Scientist: The target is a J domain-containing protein from Anopheles, possibly just one domain of it, and the binder is an 87-residue minibinder.

Target sequence: MLRTHLKRGTEKWLHLTNLRCRSQSAAGKQCWKCSSSDINNTFFCASCGVLRESAEKEDYFELLKLKKDFNIDTLKLVQNYRHIQSMIHPDKFAQKSEHEKAIALEWSSLVNKAYKTLSKSIERGKYLLTLNGVTISEDNTSLDKEFLLAMMDLNESVEDAETADELKNIASNVSVNIEHLNLKLVQHFKANDLDGAKEAIIRLKYMNNIERTVKEKLLHLNLK

Starting binder: GIRQLLKEIRELFKQALAALNEHQEKMRRAGLPPSPEAQALETKLKRLAIEKKALSEMPDSDEKERRLRSVKAQVTAALARLQELNS

This is the structural model for those sequences.
Amino acid sequence: MLRTHLKRGTEKWLHLTNLRCRSQSAAGKQCWKCSSSDINNTFFCASCGVLRESAEKEDYFELLKLKKDFNIDTLKLVQNYRHIQSMIHPDKFAQKSEHEKAIALEWSSLVNKAYKTLSKSIERGKYLLTLNGVTISEDNTSLDKEFLLAMMDLNESVEDAETADELKNIASNVSVNIEHLNLKLVQHFKANDLDGAKEAIIRLKYMNNIERTVKEKLLHLNLK
Amino acid sequence: GIRQLLKEIRELFKQALAALNEHQEKMRRAGLPPSPEAQALETKLKRLAIEKKALSEMPDSDEKERRLRSVKAQVTAALARLQELNS
């Protein structure tokens, strides 16, 4: 919302609009049960101990108590996720009021979404780009034409493959390319090269789709 | 069938890219930028490649085949235009 709040007379209706937005934000800062203004505890009111309403606008890194960085400690991610679930999982609130149970379900949904997003490098990268105002669009015309043709050739090779050995060879080459792209993605985020990170993520999406197709076809050959 | 159609489209893309590279090299040797038409055709070919990929991921259907035939026709037209630019 535009801060540069104006002269007194003209701000009356703007303040009302801003107050509605701030009221909704401020409601998340006051305990719904005891009206305490303490905002230092994410999950529980420091004054009365009740489960706080979810903060839907909390970024996932803050929620899971991780530094906002593409390079995360995945062991710490799992540990923090498990710790949070031990405190707020809906099972802990089965004997609580309907309001508290509803809050616990909202927290569970948000925490699981954050964990799922940050656990996968592509989803983590996409999320970081979104926080910086960068979106991945369907218009990938920035990709070079040689890459697009190479992907067509590779997909055709997977379709034409008739033996497990052929598929294993393709899978090995795809795995090497995925490893290379993941390294480039790390380097792009370290350099704050958001355009390069976006391109690497798009290329990874193509390669991951091929990897999935190869694994699915290899599975079908083994079941025969 | 659709599998053969996808292979035909891939071969057309290969030919169109070769024609585009030929035009770009011809213009480079002349000290000129690529023509505006060649640049527009390159952008169109990239969009068609992305569309082909999206269609290939759909379940086979008459609609998928119809859309792939449209992609084939458009790549064919782009190739023909690029060949004219190179003649």
């Amino acid at each position: 919302m535009l801060r540069t709040h104006l002269k007194r007379g003209t701000e009356k209706w703007l303040h009302l609009t801003n107050l509605r937005c701030r009221s909704q934000s401020a409601a998340g800062k006051q305990c719904w049960k005891c009206s305490s203004s303490d905002i230092n505890n994410t999950f529980f009111c420091a004054s009365c101990g009740v489960l706080r309403e979810s903060a839907e606008k909390e970024d996932y890194f803050e929620l899971l108590k991780l530094k906002k960085d593409f390079n995360i400690d995945t062991l710490k991610l799992v540990q923090n996720y498990r710790h949070i679930q031990s405190m707020i999982h809906p099972d802990k609130f089965a004997q609580k009021s309907e309001h508290e149970k509803a809050i616990a379900l909202e927290w569970s949904s948000l925490v699981n979404k954050a964990y799922k997003t940050l656990s996968k490098s592509i989803e983590r990268g996409k999320y970081l780009l979104t926080l910086n105002g960068v979106t991945i669009s369907e218009d990938n015309t920035s990709l070079d034409k040689e890459f697009l043709l190479a992907m067509m050739d590779l997909n055709e090779s997977v379709e034409d493959a008739e033996t497990a050995d052929e598929l294993k060879n393709i899978a090995s080459n795809v795995s090497v390319n995925i490893e290379h792209l993941n390294l480039k993605l790390v380097q792009h985020f370290k350099a704050n090269d958001l355009d390069g990170a976006k391109e690497a993520i798009i290329r990874l999406k193509y390669m991951n789709n091929i990897e999935r197709t190869v694994k699915e076809k290899l599975l079908h050959l083994n079941l025969k | 069938g659709i599998r053969q159609l996808l292979k035909e489209i891939r071969e057309l893309f290969k030919q169109a890219l070769a024609a585009l590279n030929e035009h770009q090299e011809k213009m480079r040797r002349a000290g000129l930028p690529p023509s505006p038409e060649a640049q527009a055709l390159e952008t169109k070919l990239k969009r068609l490649a992305i569309e082909k990929k999206a269609l290939s991921e759909m379940p086979d259907s008459d609609e998928k085949e119809r859309r792939l035939r449209s992609v084939k026709a458009q790549v064919t037209a782009a190739l023909a235009r690029l060949q004219e630019l190179n003649s």

Where does the binder sit?

Colleague: Mainly along an acid-rich target helix running from Lys145 to Asp160. The site also includes the preceding loop, around Thr141, and a helical stretch around Tyr206. Every structure and every effect on binding here comes from computation, not experiment.

Scientist: The baseline is the best design so far, initially the starting one, and each mutant builds on it. Glu42, in binder helix 2, forms a salt bridge with target Lys145. With E42V, would the binder hold on more firmly?

Colleague: No, far less firmly, by prediction. The mutant has no reliable bound structure, so its contacts are unknown. Valine cannot pair with the lysine's charge and is less suited to a helix; either could matter.

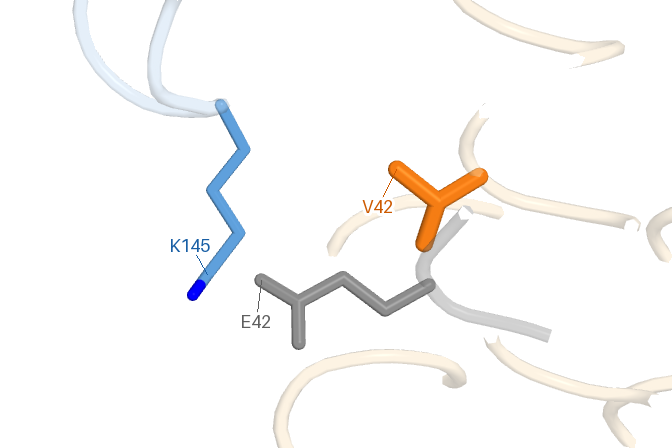
E42V beside target Lys145, with the old side chain gray, the new one orange and the target residue blue. Each close-up shows one of several predicted models, with close polar atoms joined by dashes; only those that persist from model to model count as bonds in the text.

Scientist: Binder Glu57, also in helix 2, only grazes target Asn209. Does E57H impair binding?

Colleague: Yes, predicted binding is impaired, and the binder's placement becomes uncertain. Such a faint original contact doesn't explain the loss.

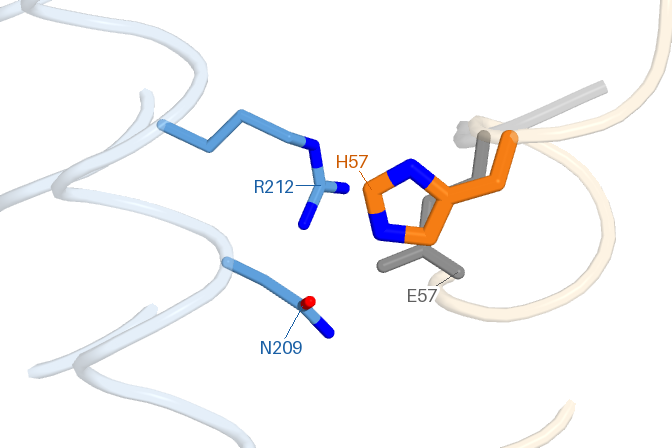
E57H with target Asn209 and Arg212.

Scientist: In binder helix 1, Phe13 rests against target Met152. What happens to binding in the F13L mutant?

Colleague: It is predicted to go down, with no clear docking arrangement. Leucine is still hydrophobic, but it probably covers the methionine less well than a broad aromatic ring does.

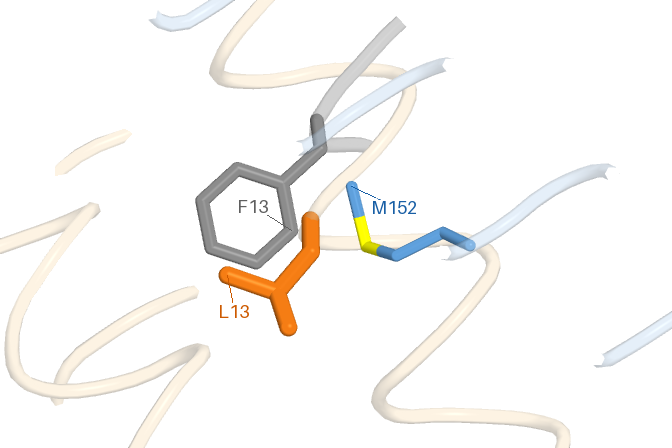
F13L with target Met152.

Scientist: Binder Lys7, in helix 1, lies against target Glu156 and forms a salt bridge with Asp160. Would K7P give a firmer hold?

Colleague: No, a much weaker one is expected, and the complex can't be modelled with confidence. Proline removes the charge and lacks the backbone hydrogen a helix needs, so there are two plausible causes.

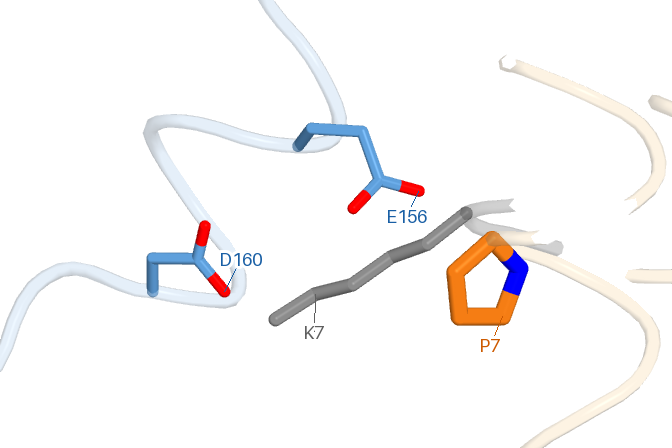
K7P with target Glu156 and Asp160.

Scientist: Back to binder Glu42 and its bridge to target Lys145. Does E42Q impair binding?

Colleague: Yes, severely in the prediction, leaving no dependable bound structure. Glutamine has nearly glutamate's shape and is comfortable in helices, but is neutral. Taken with valine, that points to the negative charge as what matters in this baseline.

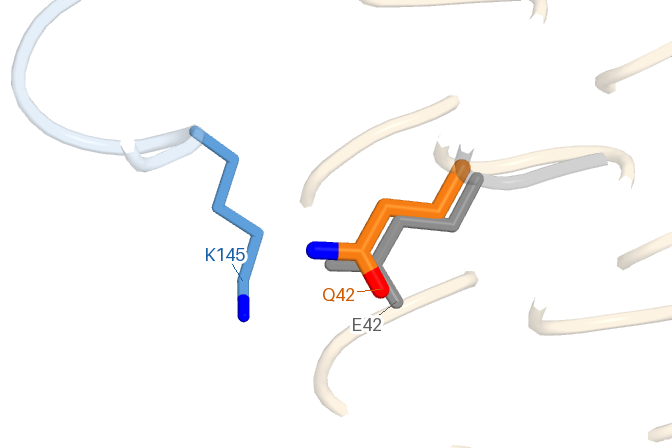
E42Q with target Lys145.

Scientist: Binder Lys46, in helix 2, hydrogen-bonds to the target backbone at Thr141 and Leu143, and leans on Thr141 and Leu148. What happens with K46M?

Colleague: Computed binding goes down, and where the mutant sits is unclear. Methionine can mimic lysine's greasy stem but has no amino group to offer backbone carbonyls, so it probably lets go of the loop.

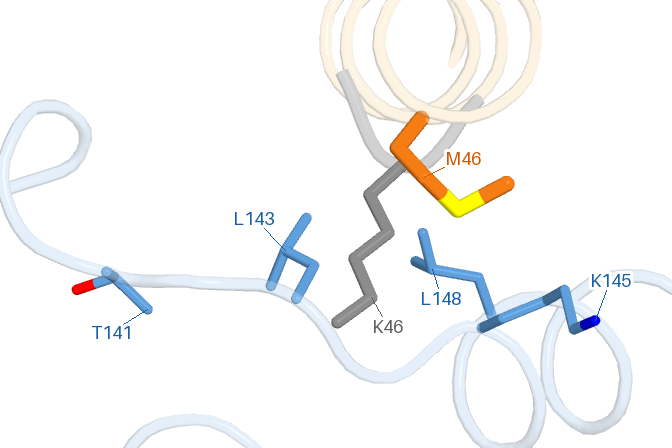
K46M with target Thr141, Leu143, Lys145 and Leu148.

Scientist: Suppose binder Lys7, which meets target Glu156 and Asp160, becomes alanine. Would K7A hold more firmly?

Colleague: No, the predicted hold is far weaker, with no trustworthy placement. Alanine favors helices, so backbone disruption alone is unlikely to explain this position's sensitivity. The side chain itself seems to be needed.

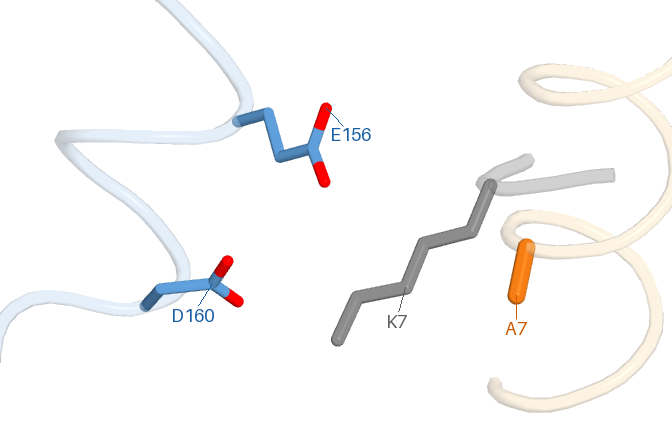
K7A with target Glu156 and Asp160.

Scientist: K7M puts a long, neutral side chain in place of the lysine touching those same two acids. Does it impair binding?

Colleague: Yes, modelled binding falls steeply, again without a convincing complex. Proline, alanine and methionine differ widely in shape but all lack the positive charge, which suggests that the salt bridge to target Asp160 is important.

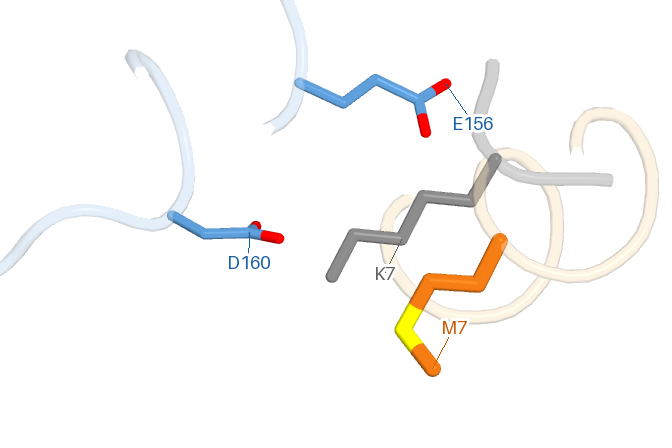
K7M with target Glu156 and Asp160.

Scientist: Binder Arg3, early in helix 1, forms salt bridges with target Glu159 and Asp160. It also lies against Glu159 and hydrogen-bonds to its backbone. What happens with R3E?

Colleague: Binding is expected to drop sharply, and no new contacts can be assigned reliably. Reversing the charge probably turns attraction to both acids into repulsion. The starting design is still the baseline.

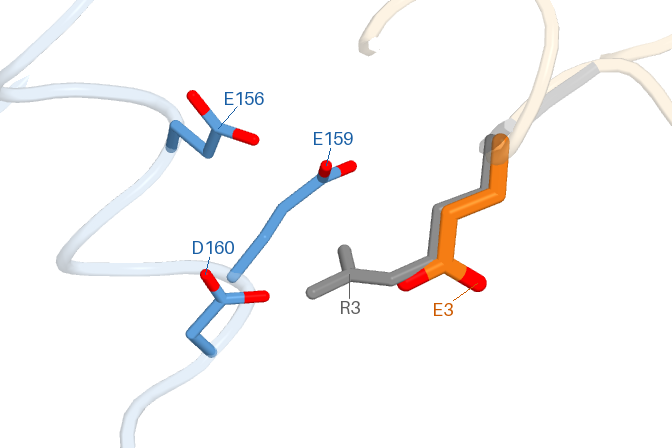
R3E laid onto the earlier design's pose, with target Glu156, Glu159 and Asp160.

Scientist: Binder Lys52, in helix 2, sits against target Met152. With K52F, would the binder hold on more firmly?

Colleague: Yes, more firmly, by prediction, so this becomes the baseline. The new ring only brushes Met152, but contacts shift elsewhere. Binder Arg10 gains a salt bridge to target Glu159, binder Lys14 gains one to Glu156, and binder Asn21 settles against Lys145. Meanwhile, binder Arg3 loses its packing and salt bridge with Glu159, and Lys7 its packing with Glu156. The benefit may come from that reseating, or from removing a charge beside a nonpolar patch.

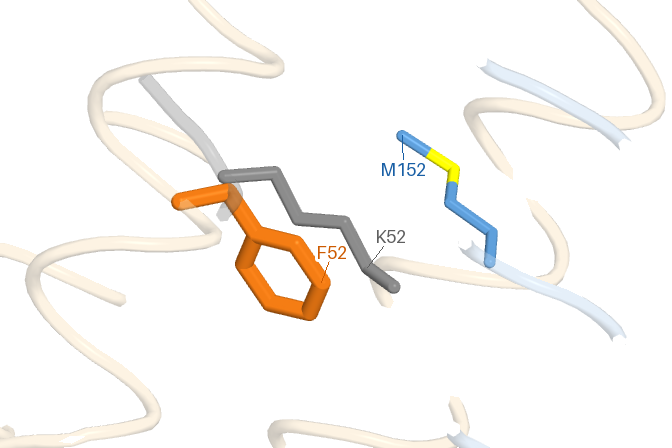
K52F with target Met152.

Scientist: Binder Leu17, in helix 1, contacts target Lys145 and Leu149. Does adding L17F impair binding?

Colleague: No, it improves predicted binding and joins K52F in the baseline. Phenylalanine keeps the same partners. Its larger face may fit more fully over the target's leucine and the hydrocarbon stem of its lysine.

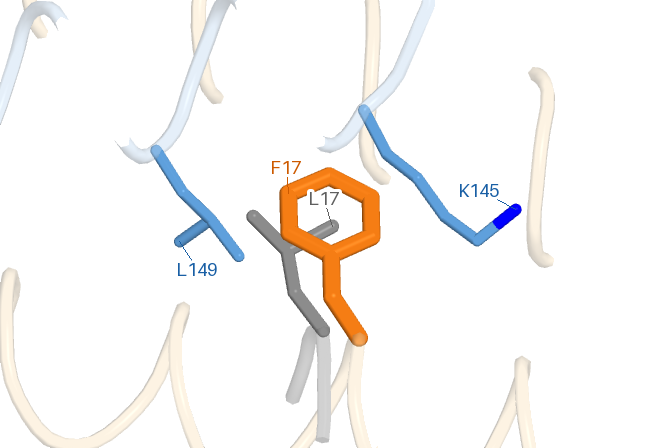
L17F with target Lys145 and Leu149.

Scientist: A helical turn along, binder Asn21 now touches target Lys145 and hydrogen-bonds to it. What happens in the N21L mutant?

Colleague: Computed binding goes down a long way, so asparagine stays. Leucine makes no lasting target contact, although binder Ala49 picks up one with target Leu148. The lysine's charged tip probably needs a hydrogen-bond acceptor here, which leucine cannot supply.

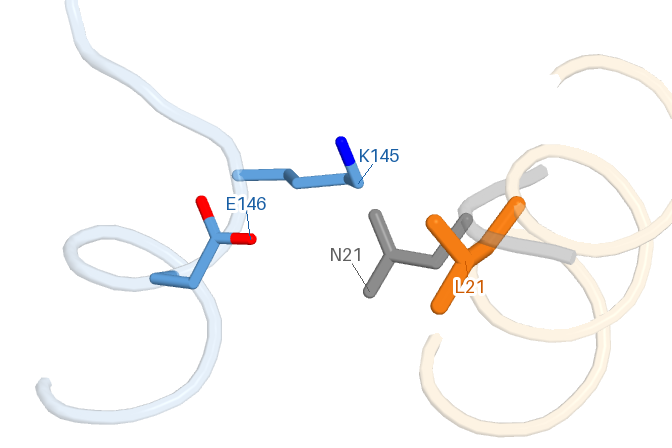
N21L with target Lys145 and Glu146.

Scientist: Binder Ile50, in helix 2, rests on Asn140 and Thr141 of the target loop. Would I50V tighten the hold?

Colleague: No, it is predicted to hold about as firmly as before, and the baseline is unchanged. Valine just skims target Glu138, Asn140 and Tyr206, suggesting that isoleucine's closer fit contributes little.

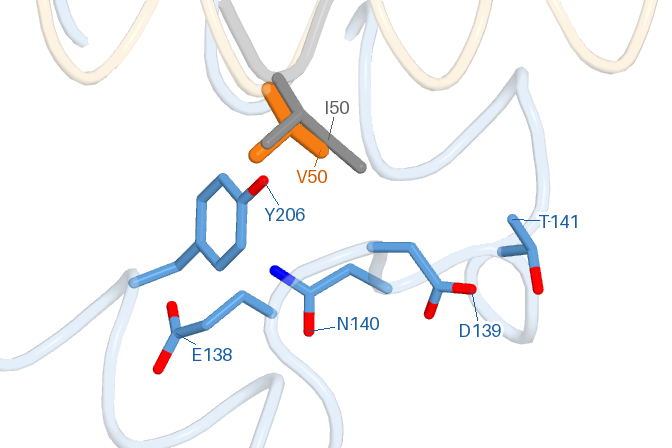
I50V with target Glu138, Asp139, Asn140, Thr141 and Tyr206.

Scientist: Binder Leu6, in helix 1, hardly reaches target Glu159. Does L6V impair binding?

Colleague: No, modelled binding is left intact, though the mutation isn't carried forward. Valine has the same glancing contact, while binder Arg10 comes to lie against target Asn155. Position 6 seems peripheral to the interface.

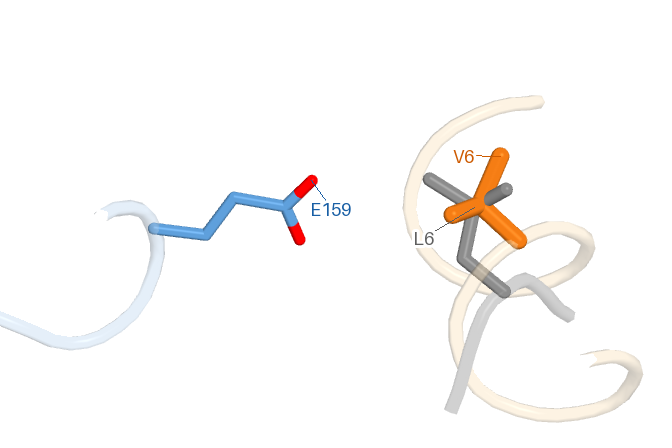
L6V with target Glu159.

Scientist: Binder Arg47, in helix 2, has only light contact with target Asp139 and Thr141. What happens with R47T?

Colleague: Binding is expected to stay put, so the baseline keeps arginine. Threonine still grazes Thr141. Unlike binder Arg3, this arginine has no salt bridge to the target, which may be why its charge is dispensable.

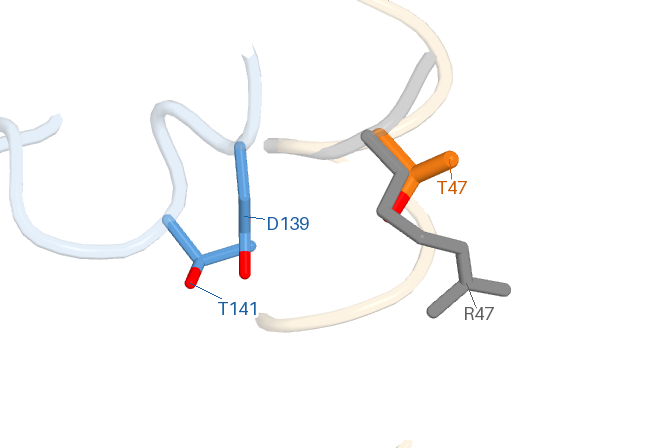
R47T with target Asp139 and Thr141.

Scientist: Return to binder Ile50, against target Asn140 and Thr141. Would I50Y hold more firmly?

Colleague: No, about as firmly as before in the prediction, and isoleucine remains. Tyrosine lies against target Glu138 and Asn140. With both a smaller and a larger side chain tolerated, this spot appears to make few demands on shape.

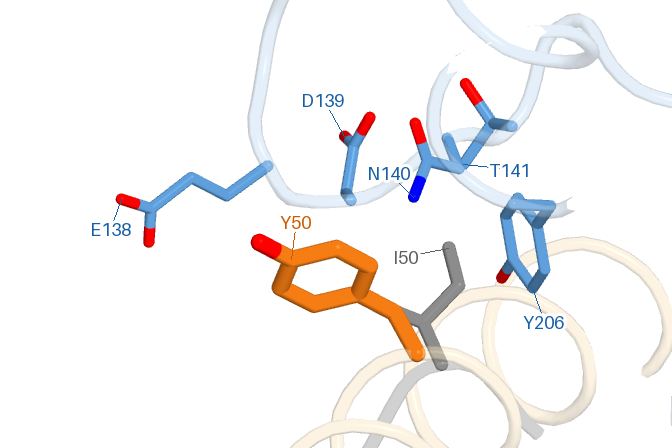
I50Y with target Glu138, Asp139, Asn140, Thr141 and Tyr206.

Scientist: Binder Lys53, in helix 2, leans on target Tyr206. Does K53I impair binding?

Colleague: No, computed binding improves, and the mutation enters the baseline. Isoleucine keeps Tyr206 and adds target Leu148, Met151 and Met152, a hydrophobic cluster that probably suits it better than a charged residue. Binder Ala49 also meets Leu148, and binder Ser56 and Glu57 gain hydrogen bonds to target Asn155. In exchange, Glu57 loses a hydrogen bond it has to target Asn209 in the previous baseline, and binder Leu20 comes away from Lys145.

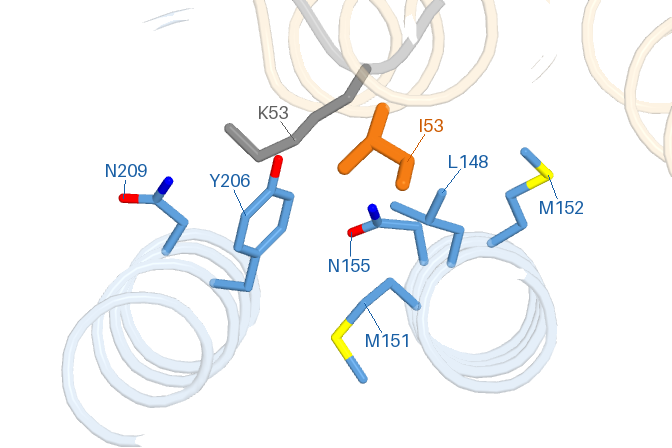
K53I with target Leu148, Met151, Met152, Asn155, Tyr206 and Asn209.

Scientist: With binder Ile53 touching target Leu148, Met151, Met152 and Tyr206, what happens in the I53V mutant?

Colleague: Predicted binding stays about level, so isoleucine is retained. Valine keeps only Met151 and Tyr206. Hydrogen bonds from binder Gln24 to target Lys145 and from binder Lys46 to the Thr141 backbone also disappear. Those losses don't show in the outcome, so being nonpolar here may matter more than reaching the whole cluster.

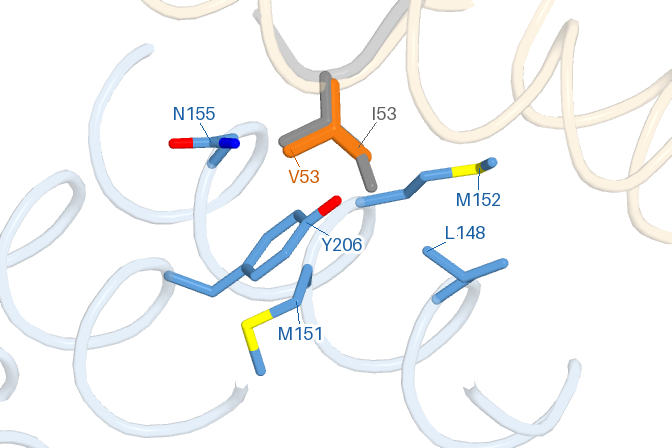
I53V with target Leu148, Met151, Met152, Asn155 and Tyr206.

Scientist: Which design comes out best overall?

Colleague: The one carrying L17F, K52F and K53I. It is predicted to bind far better than the start, and its interface is modelled with confidence.

Its sequence: GIRQLLKEIRELFKQAFAALNEHQEKMRRAGLPPSPEAQALETKLKRLAIEFIALSEMPDSDEKERRLRSVKAQVTAALARLQELNS

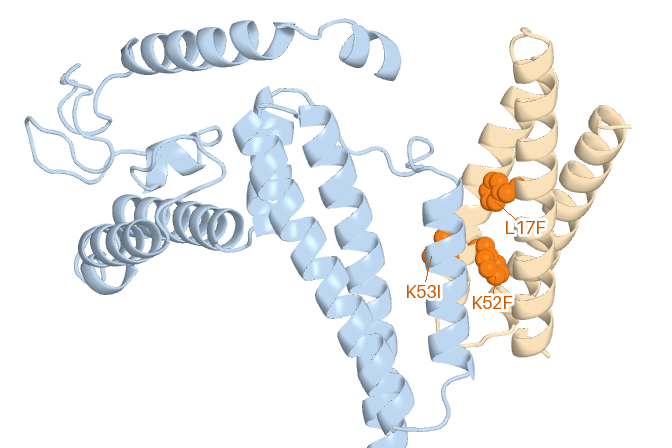
The whole final complex, with the target pale blue, the binder pale orange and the side chains that differ from the start as orange spheres.

Scientist: So what does this target want from a binder?

Colleague: The predictions favor positive charges at binder positions 3 and 7, facing the target's Glu156, Glu159 and Asp160. Binder Arg10 and Lys14 add salt bridges along the same helix, though no mutant tests them.

For the hydrophobic patch around target Leu148, Leu149, Met151, Met152 and Tyr206, they favor phenylalanine at binder positions 13, 17 and 52, and isoleucine or valine at 53.

Toward the loop, they favor polar partners: binder Lys46 for the target backbone, and binder Asn21 for target Lys145. Binder Glu42 and Glu57 also look worth keeping, although both are tested only in the starting design, and Glu42's salt bridge is not among the final contacts. Binder positions 6, 47 and 50 tolerate the substitutions tried.

The changes to avoid, on these predictions, are neutralizing or reversing charges at positions 3, 7 and 42, trading the ring at 13 for leucine, and replacing the hydrogen-bonding side chains at 21 and 46 with greasy ones.